Changes to a minibinder against a Lacipirellulaceae protein kinase domain

An arginine projects from a loop of the target, close to an aspartate, at the edge of a surface rich in tyrosine and tryptophan. The target is a protein kinase domain-containing protein from Lacipirellulaceae, possibly just one domain of it, and the binder is an 88-residue minibinder. All structures and outcomes here are predictions from models, and none has been checked by experiment.

Target sequence: MFLDDSKLFERVKLYARTHNRIVAEHKKLGYGSDGTVWRSRETAIKAIHHEYNYQVERDSYLRLREANVNSVGEFALPRLLNHDDDLMIIELEIVEPPYILDFGKVYLDIPPIYWNDQQIRTNAYEEWQERFDSHWESVAAAMAWLERLGIYYVDPRPSNICTDGLE

Starting binder sequence: MQTVKAKLQIFKKKDKDGTPFYLIKVTGESEEGLEVTAELSLPADATEEEIEQAFLYLQFAVRSELKKKGIKIKDVDESYSIEDEEEV

The predicted pose of the binder on its target:
Amino acid sequence: MFLDDSKLFERVKLYARTHNRIVAEHKKLGYGSDGTVWRSRETAIKAIHHEYNYQVERDSYLRLREANVNSVGEFALPRLLNHDDDLMIIELEIVEPPYILDFGKVYLDIPPIYWNDQQIRTNAYEEWQERFDSHWESVAAAMAWLERLGIYYVDPRPSNICTDGLE
Amino acid sequence: MQTVKAKLQIFKKKDKDGTPFYLIKVTGESEEGLEVTAELSLPADATEEEIEQAFLYLQFAVRSELKKKGIKIKDVDESYSIEDEEEV
Repeated sequence: MFLDDSKLFERVKLYARTHNRIVAEHKKLGYGSDGTVWRSRETAIKAIHHEYNYQVERDSYLRLREANVNSVGEFALPRLLNHDDDLMIIELEIVEPPYILDFGKVYLDIPPIYWNDQQIRTNAYEEWQERFDSHWESVAAAMAWLERLGIYYVDPRPSNICTDGLE
Repeated sequence: MQTVKAKLQIFKKKDKDGTPFYLIKVTGESEEGLEVTAELSLPADATEEEIEQAFLYLQFAVRSELKKKGIKIKDVDESYSIEDEEEV
């Protein structure tokens, strides 16, 4: 799979002690190349490997909170409950599907420069349309909504955009 | 449709003159074992944003090649590593 979660979980334990949270290493909710998420009762605590990805995800959620945005289109967005810059940790509300998660690899305010390559853009949209099939219109609308806040969600996948519950 | 494995690698290298640079490499592997690789070089002062842009670009290039070979992609399982290599 990828790098050692134990270093991330050590940061989660320190965060939990500081903020009186209950965590257990086996209560993992998910992982990706940018970090790993553990459950603490009714919240999710994400520890992030690299400062850039942490800053992007933190700032995405701060922007959503300041705009008082808890959903886009048909998709729920978790509220940011807390964050710790020294530990590179964010704490999020757990939401029920359908939802959008994982803002660690979005682009803020400026879309990716390769979006100027029409062939890359066309291939990406074809991939996404095939992947989401009947739900693609809903996903695309949500992505367009996020772009109004300057959040460019450029690699939607079922592991980060859950369409369960859409009709 | 299938989940493709994507291996995202950074190689810290030196050119003939000893000048450091990054080789950014993405390898995609289908469930059937079909592999596609793409890479590019960045200067050693490349920012984390530039590296992320390179990874995203290379991932779309790799997936495009896999799709040309008939692979239908549902999701991607990413792994990440940084490796030191000396110039040969």

That arginine is the target's Arg157, and its neighbor is Asp155. The binder's fourth strand runs past them, while its first helix lies across the target's Tyr52, Tyr107, Tyr114 and Trp128 and reaches a helix bearing Glu127, Glu130 and Arg131. Each candidate makes one change to the template, meaning the best binder so far, and is compared with it.

Candidate 1. When Glu78 is changed to Val, the predicted complex with the target is far weaker. In the template, this fourth-strand glutamate forms salt bridges with the target's Lys105 and Arg157 and a hydrogen bond with its Ser33. Valine can supply neither kind of interaction, and the variant has no reliable modelled placement. Leaving those basic residues without their partner is a likely cause.

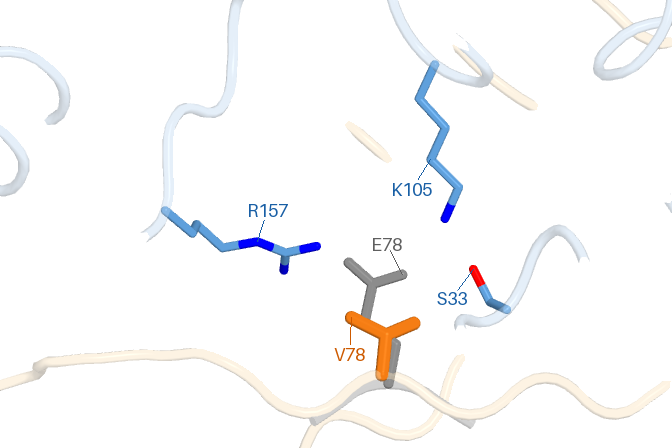
Glu78 to Val, laid onto the template's pose near Ser33, Lys105 and Arg157, with the old side chain gray, the new one orange and target residues blue. Each close-up shows one of several predicted models, with close polar atoms joined by dashes; the text goes by what most predictions agree on, which may be fewer bonds.

Candidate 2. Changing Glu52 to Gln appears to have no real effect on predicted binding. Both side chains rest against the target's Tyr52 from the binder's first helix, and the glutamine variant adds a backbone hydrogen bond to the target's Tyr107. The charge here seems dispensable. Glu52 stays.

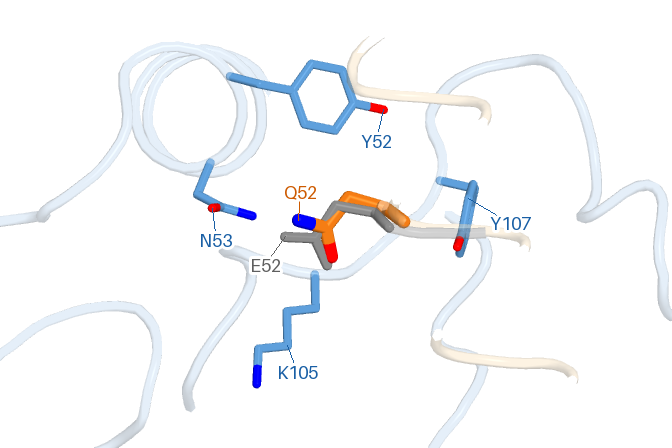
Glu52 to Gln, with the target's Tyr52, Asn53, Lys105 and Tyr107.

Candidate 3. Predicted binding by the Glu49 to Lys variant trails that of the template by a wide margin. Glu49, in the same helix, also leans on the target's Tyr52, and with lysine the model cannot settle on a complex. Charge reversal may be responsible, but the glutamate has no salt bridge to lose, so its contacts do not explain so large a drop.

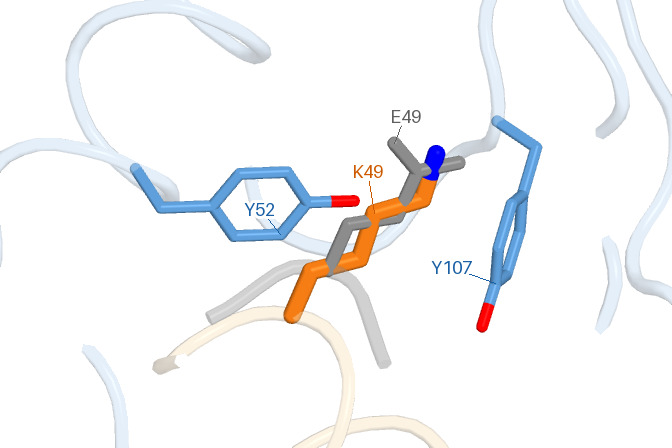
Glu49 to Lys, with the target's Tyr52 and Tyr107.

Candidate 4. With Glu78 changed to Arg, the modelled complex is much weaker. No dependable arrangement emerges to replace the glutamate's links to the target's Ser33, Lys105 and Arg157. Arginine would bring positive charge to an already basic spot. Together with the valine result, this suggests that the position needs an acid.

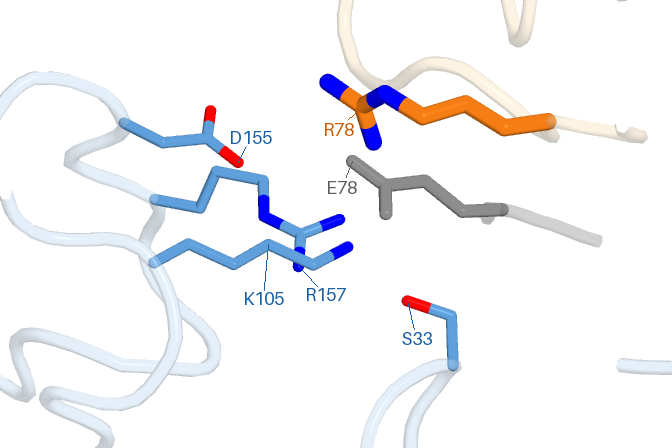
Glu78 to Arg, with the target's Ser33, Lys105, Asp155 and Arg157.

Candidate 5. Changing Arg63 to Lys appears to impair predicted binding severely. From the first helix, Arg63 bridges the target's Glu127 and Asp155, despite lying near the like charges of Arg131 and Arg157. Lysine keeps the charge, yet the binder's position becomes uncertain. The broad guanidinium group can probably span both acids in a way that a compact amino group cannot.

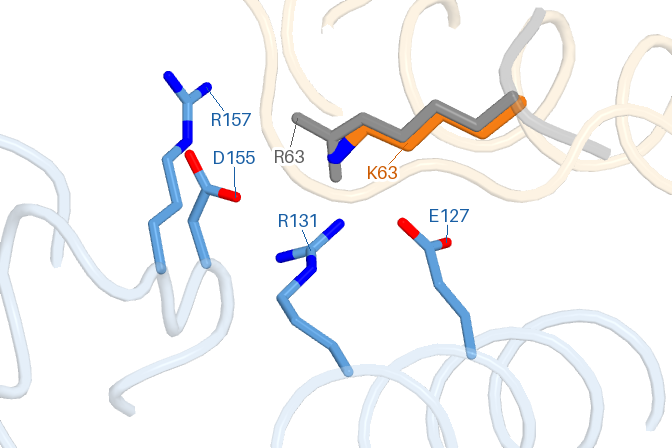
Arg63 to Lys, with the target's Glu127, Arg131, Asp155 and Arg157.

Candidate 6. Computed binding by the Lys67 to Arg variant far surpasses that of the template. One helical turn beyond Arg63, the lysine hydrogen-bonds to the backbone of the target's Asn123. Arginine instead lies along the target's Glu126 and Glu127 and forms a salt bridge with Glu130. The binder's Met1 and Arg63 also gain close contact with Glu130 and Glu127 respectively, though its Asp75 loses a salt bridge to the target's Arg157. A longer, flatter cation seems well suited to this acidic stretch of helix. This candidate becomes the template.

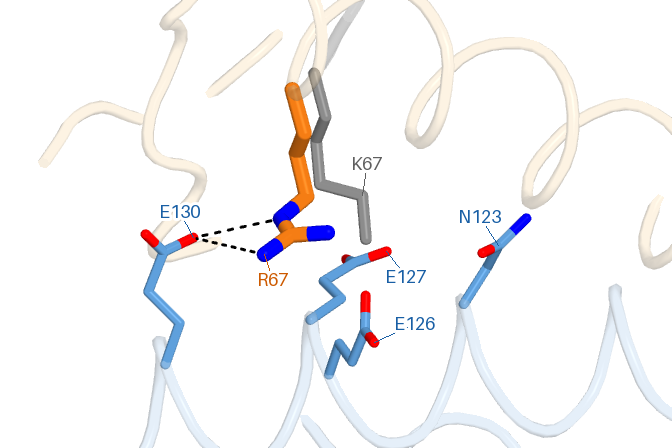
Lys67 to Arg, with the target's Asn123, Glu126, Glu127 and Glu130.

Candidate 7. When Val76 is changed to Tyr, the predicted complex is weaker. The fourth-strand valine sits against the target's Arg157 and makes a backbone hydrogen bond to it. Tyrosine keeps the side-chain contact, loses that bond, and reaches over to hydrogen-bond with the target's Glu127 and Arg131. Contacts shift along the binder's helix as well, with Phe60 leaving the target's Asp155 for Tyr114. The large ring may unsettle the fit, although the contacts give no clear verdict. Val76 stays.

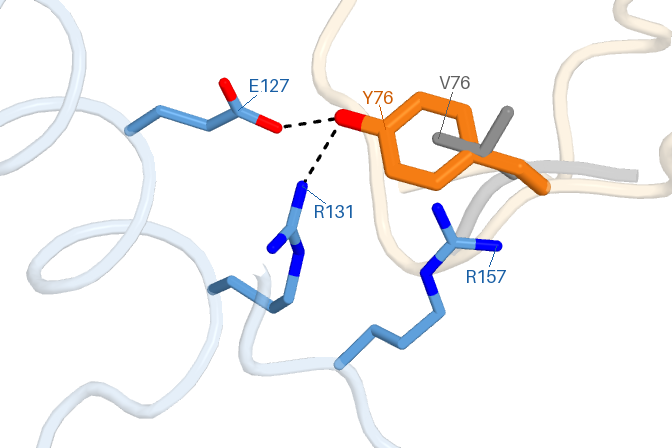
Val76 to Tyr, with the target's Glu127, Arg131 and Arg157.

Candidate 8. Changing Leu40 to Ile appears to leave predicted binding about the same. Leucine, on the third strand, only grazes the target's Tyr114, and isoleucine has no consistent partner. The binder's Phe60 loses touch with the target's Ile120 at no evident cost. The position seems peripheral, and Leu40 is kept.

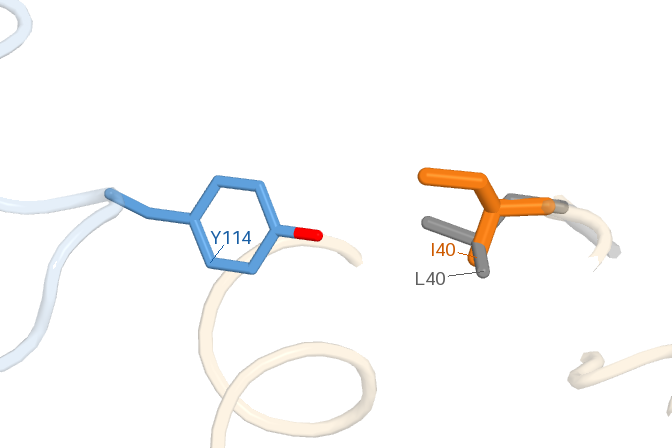
Leu40 to Ile, with the target's Tyr114.

Candidate 9. Modelled binding by the Lys74 to Tyr variant resembles that of the template. This loop residue hydrogen-bonds to the target's Arg131 through its backbone, which tyrosine does equally well. The ring adds contact with the target's Pro158, but with no clear benefit, so Lys74 remains.

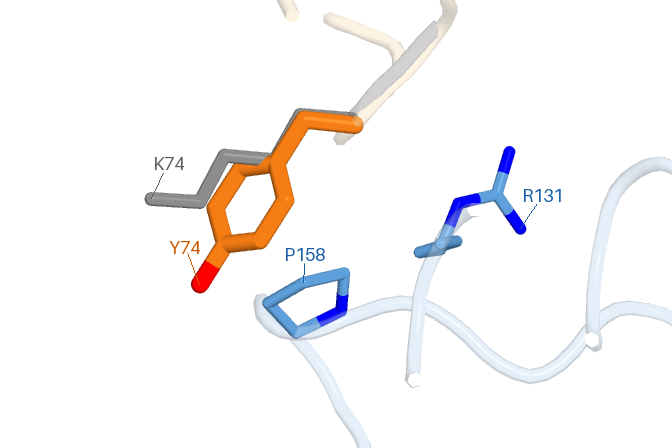
Lys74 to Tyr, with the target's Arg131 and Pro158.

Candidate 10. Once Arg67 is changed to Tyr, the computed complex is far weaker. The arginine's salt bridge to the target's Glu130 and its fit along Glu126 and Glu127 give way to a model with no trustworthy binding position. Both lysine and arginine fare better here than a neutral ring, which points to a need for positive charge. Arg67 stays.

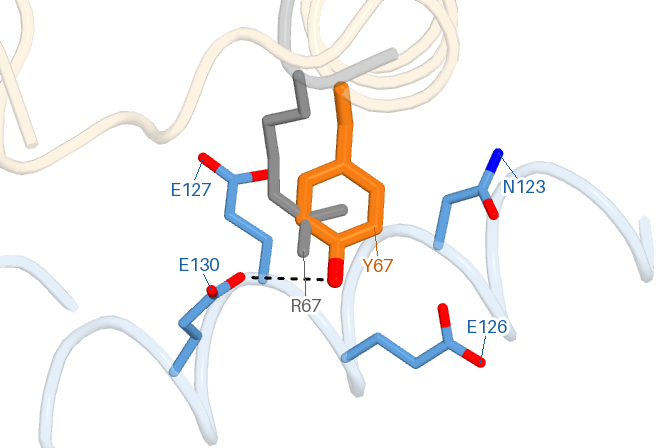
Arg67 to Tyr, with the target's Asn123, Glu126, Glu127 and Glu130.

Candidate 11. Changing Gln59 to His appears to impair predicted binding. Either residue only brushes the target's Arg157 from the first helix. The binder's Phe60, next door, loses contact with the target's Ile120, but the same loss is harmless in candidate 8, so the contacts leave this result unexplained. Gln59 is retained.

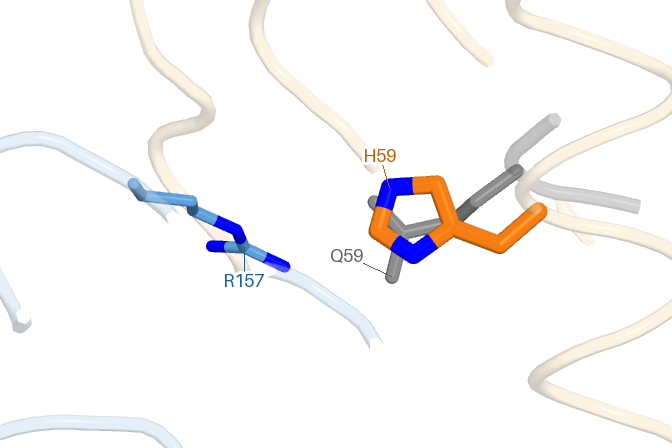
Gln59 to His, with the target's Arg157.

Candidate 12. Predicted binding by the Leu56 to Asp variant surpasses that of the template. Leucine, in the middle of the helix, makes nonpolar contact with the target's Tyr107, Pro112 and Val154. Aspartate instead hydrogen-bonds to Tyr107 and Tyr114 and nestles against the latter. The binder's Phe60 also meets Tyr114, and its Glu78 no longer lies close to the like charge of the target's Asp155. Although the pocket looks hydrophobic, its tyrosines apparently reward a small hydrogen-bond acceptor. This candidate, carrying Asp56 and Arg67, becomes the template.

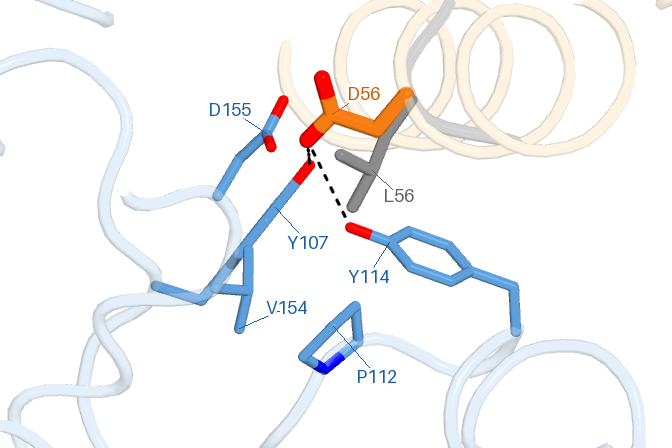
Leu56 to Asp, with the target's Tyr107, Pro112, Tyr114, Val154 and Asp155.

Candidate 13. When Glu78 is changed to Asp, the modelled complex is essentially no different. The shorter acid gives up the target's Ser33 and Lys105 but keeps the salt bridge to Arg157, which also gains a backbone hydrogen bond from the binder's Val76. Set beside the valine and arginine variants, this implies that negative charge next to Arg157 matters more than reach. Glu78 stays.

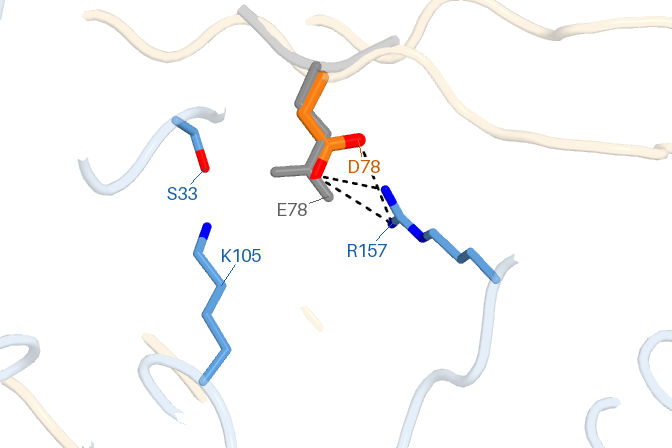
Glu78 to Asp, with the target's Ser33, Lys105 and Arg157.

Candidate 14. Changing Lys74 to Phe appears to have little effect on computed binding. In the present template the lysine already touches the target's Pro158 while its backbone bonds to Arg131, and phenylalanine reproduces both contacts. As with tyrosine, the backbone seems to count for more than the side chain. Lys74 is kept.

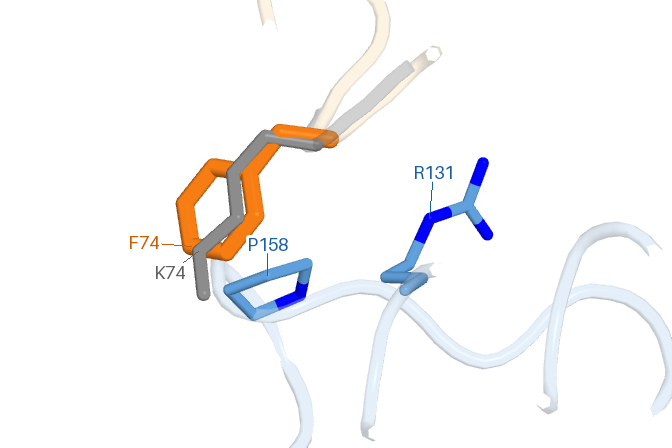
Lys74 to Phe, with the target's Arg131 and Pro158.

Candidate 15. Predicted binding by the Asp56 to Trp variant trails that of the template. Tryptophan spreads over the target's Tyr114, Trp115, Ile120 and Val154 and hydrogen-bonds to the Val154 backbone, but the bonds to Tyr107 and Tyr114 are gone. The binder's Phe60 loses the target's Tyr114 and Trp115, and its Glu78 again approaches the target's Asp155. The indole probably takes space that Phe60 uses, and, like leucine, it fails to pair with the tyrosines. Asp56 stays.

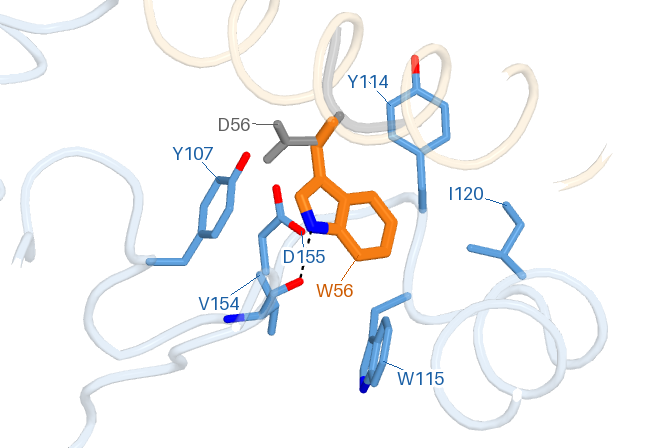
Asp56 to Trp, with the target's Tyr107, Tyr114, Trp115, Ile120, Val154 and Asp155.

Candidate 16. With Thr3 changed to Asn, the predicted complex is much the same. Neither residue makes lasting contact with the target from the first strand, so a swap between small polar side chains presumably has little to alter. Thr3 remains.

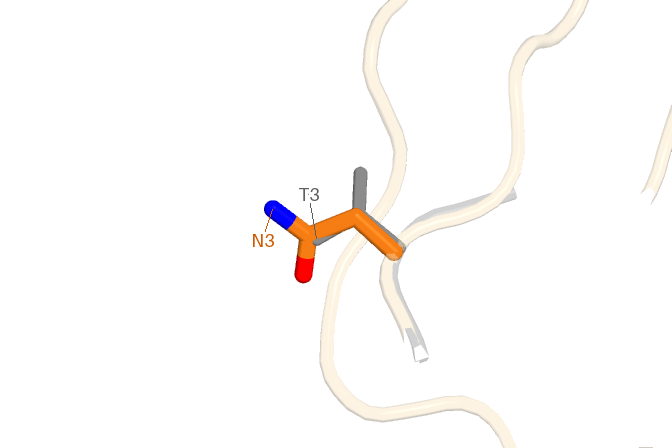
Thr3 to Asn, with no target residue near enough to draw.

Candidate 17. Changing Ala61 to Lys appears to make no difference to modelled binding. Alanine, in the first helix, stays clear of the target, and lysine just skims its Ile120 without finding a charged partner. There seems to be room here but little to gain, and Ala61 is kept.

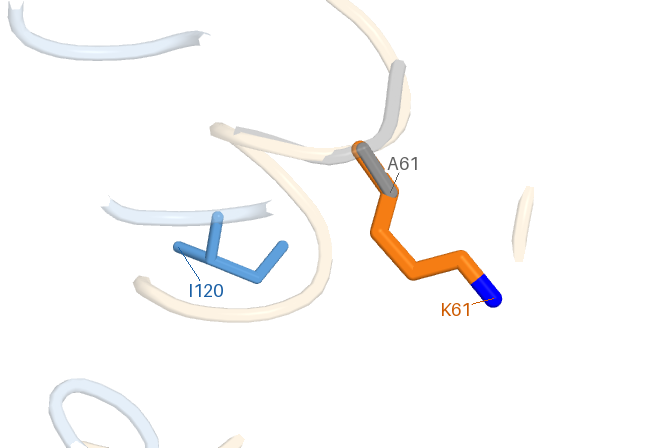
Ala61 to Lys, with the target's Ile120.

Candidate 18. Computed binding by the Val76 to Tyr variant, now made alongside Asp56, resembles that of the template. Where valine simply rests on the target's Arg157, tyrosine also makes a backbone hydrogen bond to it and a hydrogen bond to Asp155. The binder's Phe60 again loses the target's Asp155, and its Glu78 moves near that acid, so gains and losses may cancel. The ring finds different partners than in candidate 7, suggesting that its effect depends on the surrounding design. Val76 stays.

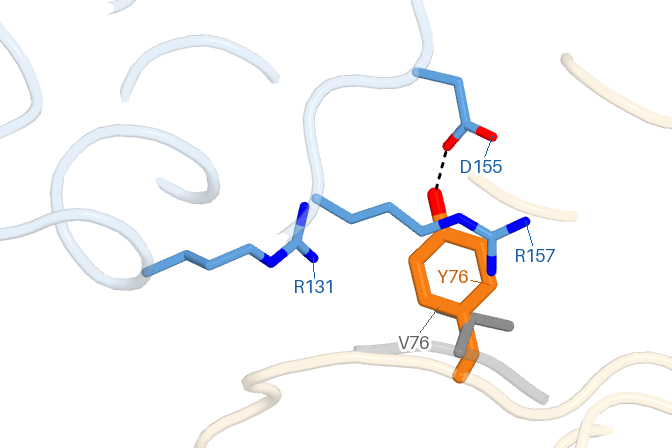
Val76 to Tyr, with the target's Arg131, Asp155 and Arg157.

The best design overall is candidate 12, which carries Lys67 to Arg and Leu56 to Asp. It is predicted to bind far better than the starting binder, and its interface is modelled with confidence.

Final binder sequence: MQTVKAKLQIFKKKDKDGTPFYLIKVTGESEEGLEVTAELSLPADATEEEIEQAFDYLQFAVRSELRKKGIKIKDVDESYSIEDEEEV

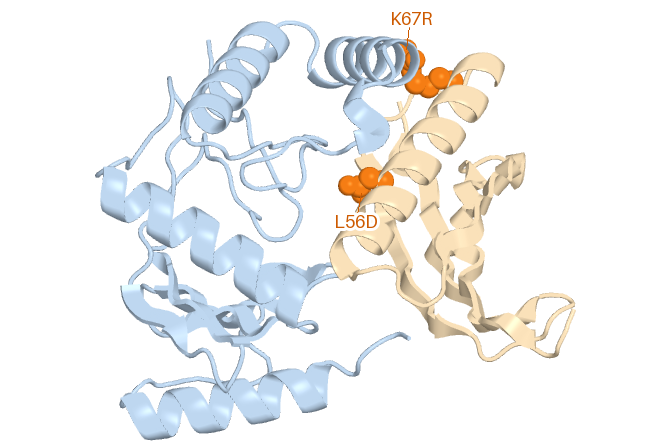
The whole final complex, with the target pale blue, the binder pale orange and the side chains that differ from the start as orange spheres.

The predictions favor a binder that answers each charged patch on this target with the opposite charge. Binder position 78 wants an acid, Glu or Asp, facing the target's Arg157. Position 63 wants arginine between the target's Glu127 and Asp155, and position 67 wants arginine along Glu126, Glu127 and Glu130. Lysine is a poor substitute at either.

On the aromatic surface, the models prefer a small acceptor, Asp, at binder position 56 to hydrogen-bond with the target's Tyr107 and Tyr114. The binder's Phe60 sits beside it against the target's Tyr114, Trp115 and Trp128, though that residue is never varied itself. Binder positions 3, 40, 52, 61 and 74 tolerate the changes tried without predicted gain.

The predictions argue against valine or arginine at binder position 78, tyrosine at 67, bulky hydrophobic side chains at 56, lysine at 49 and histidine at 59. Tyrosine at 76 is at best neutral, so valine remains the safer choice there.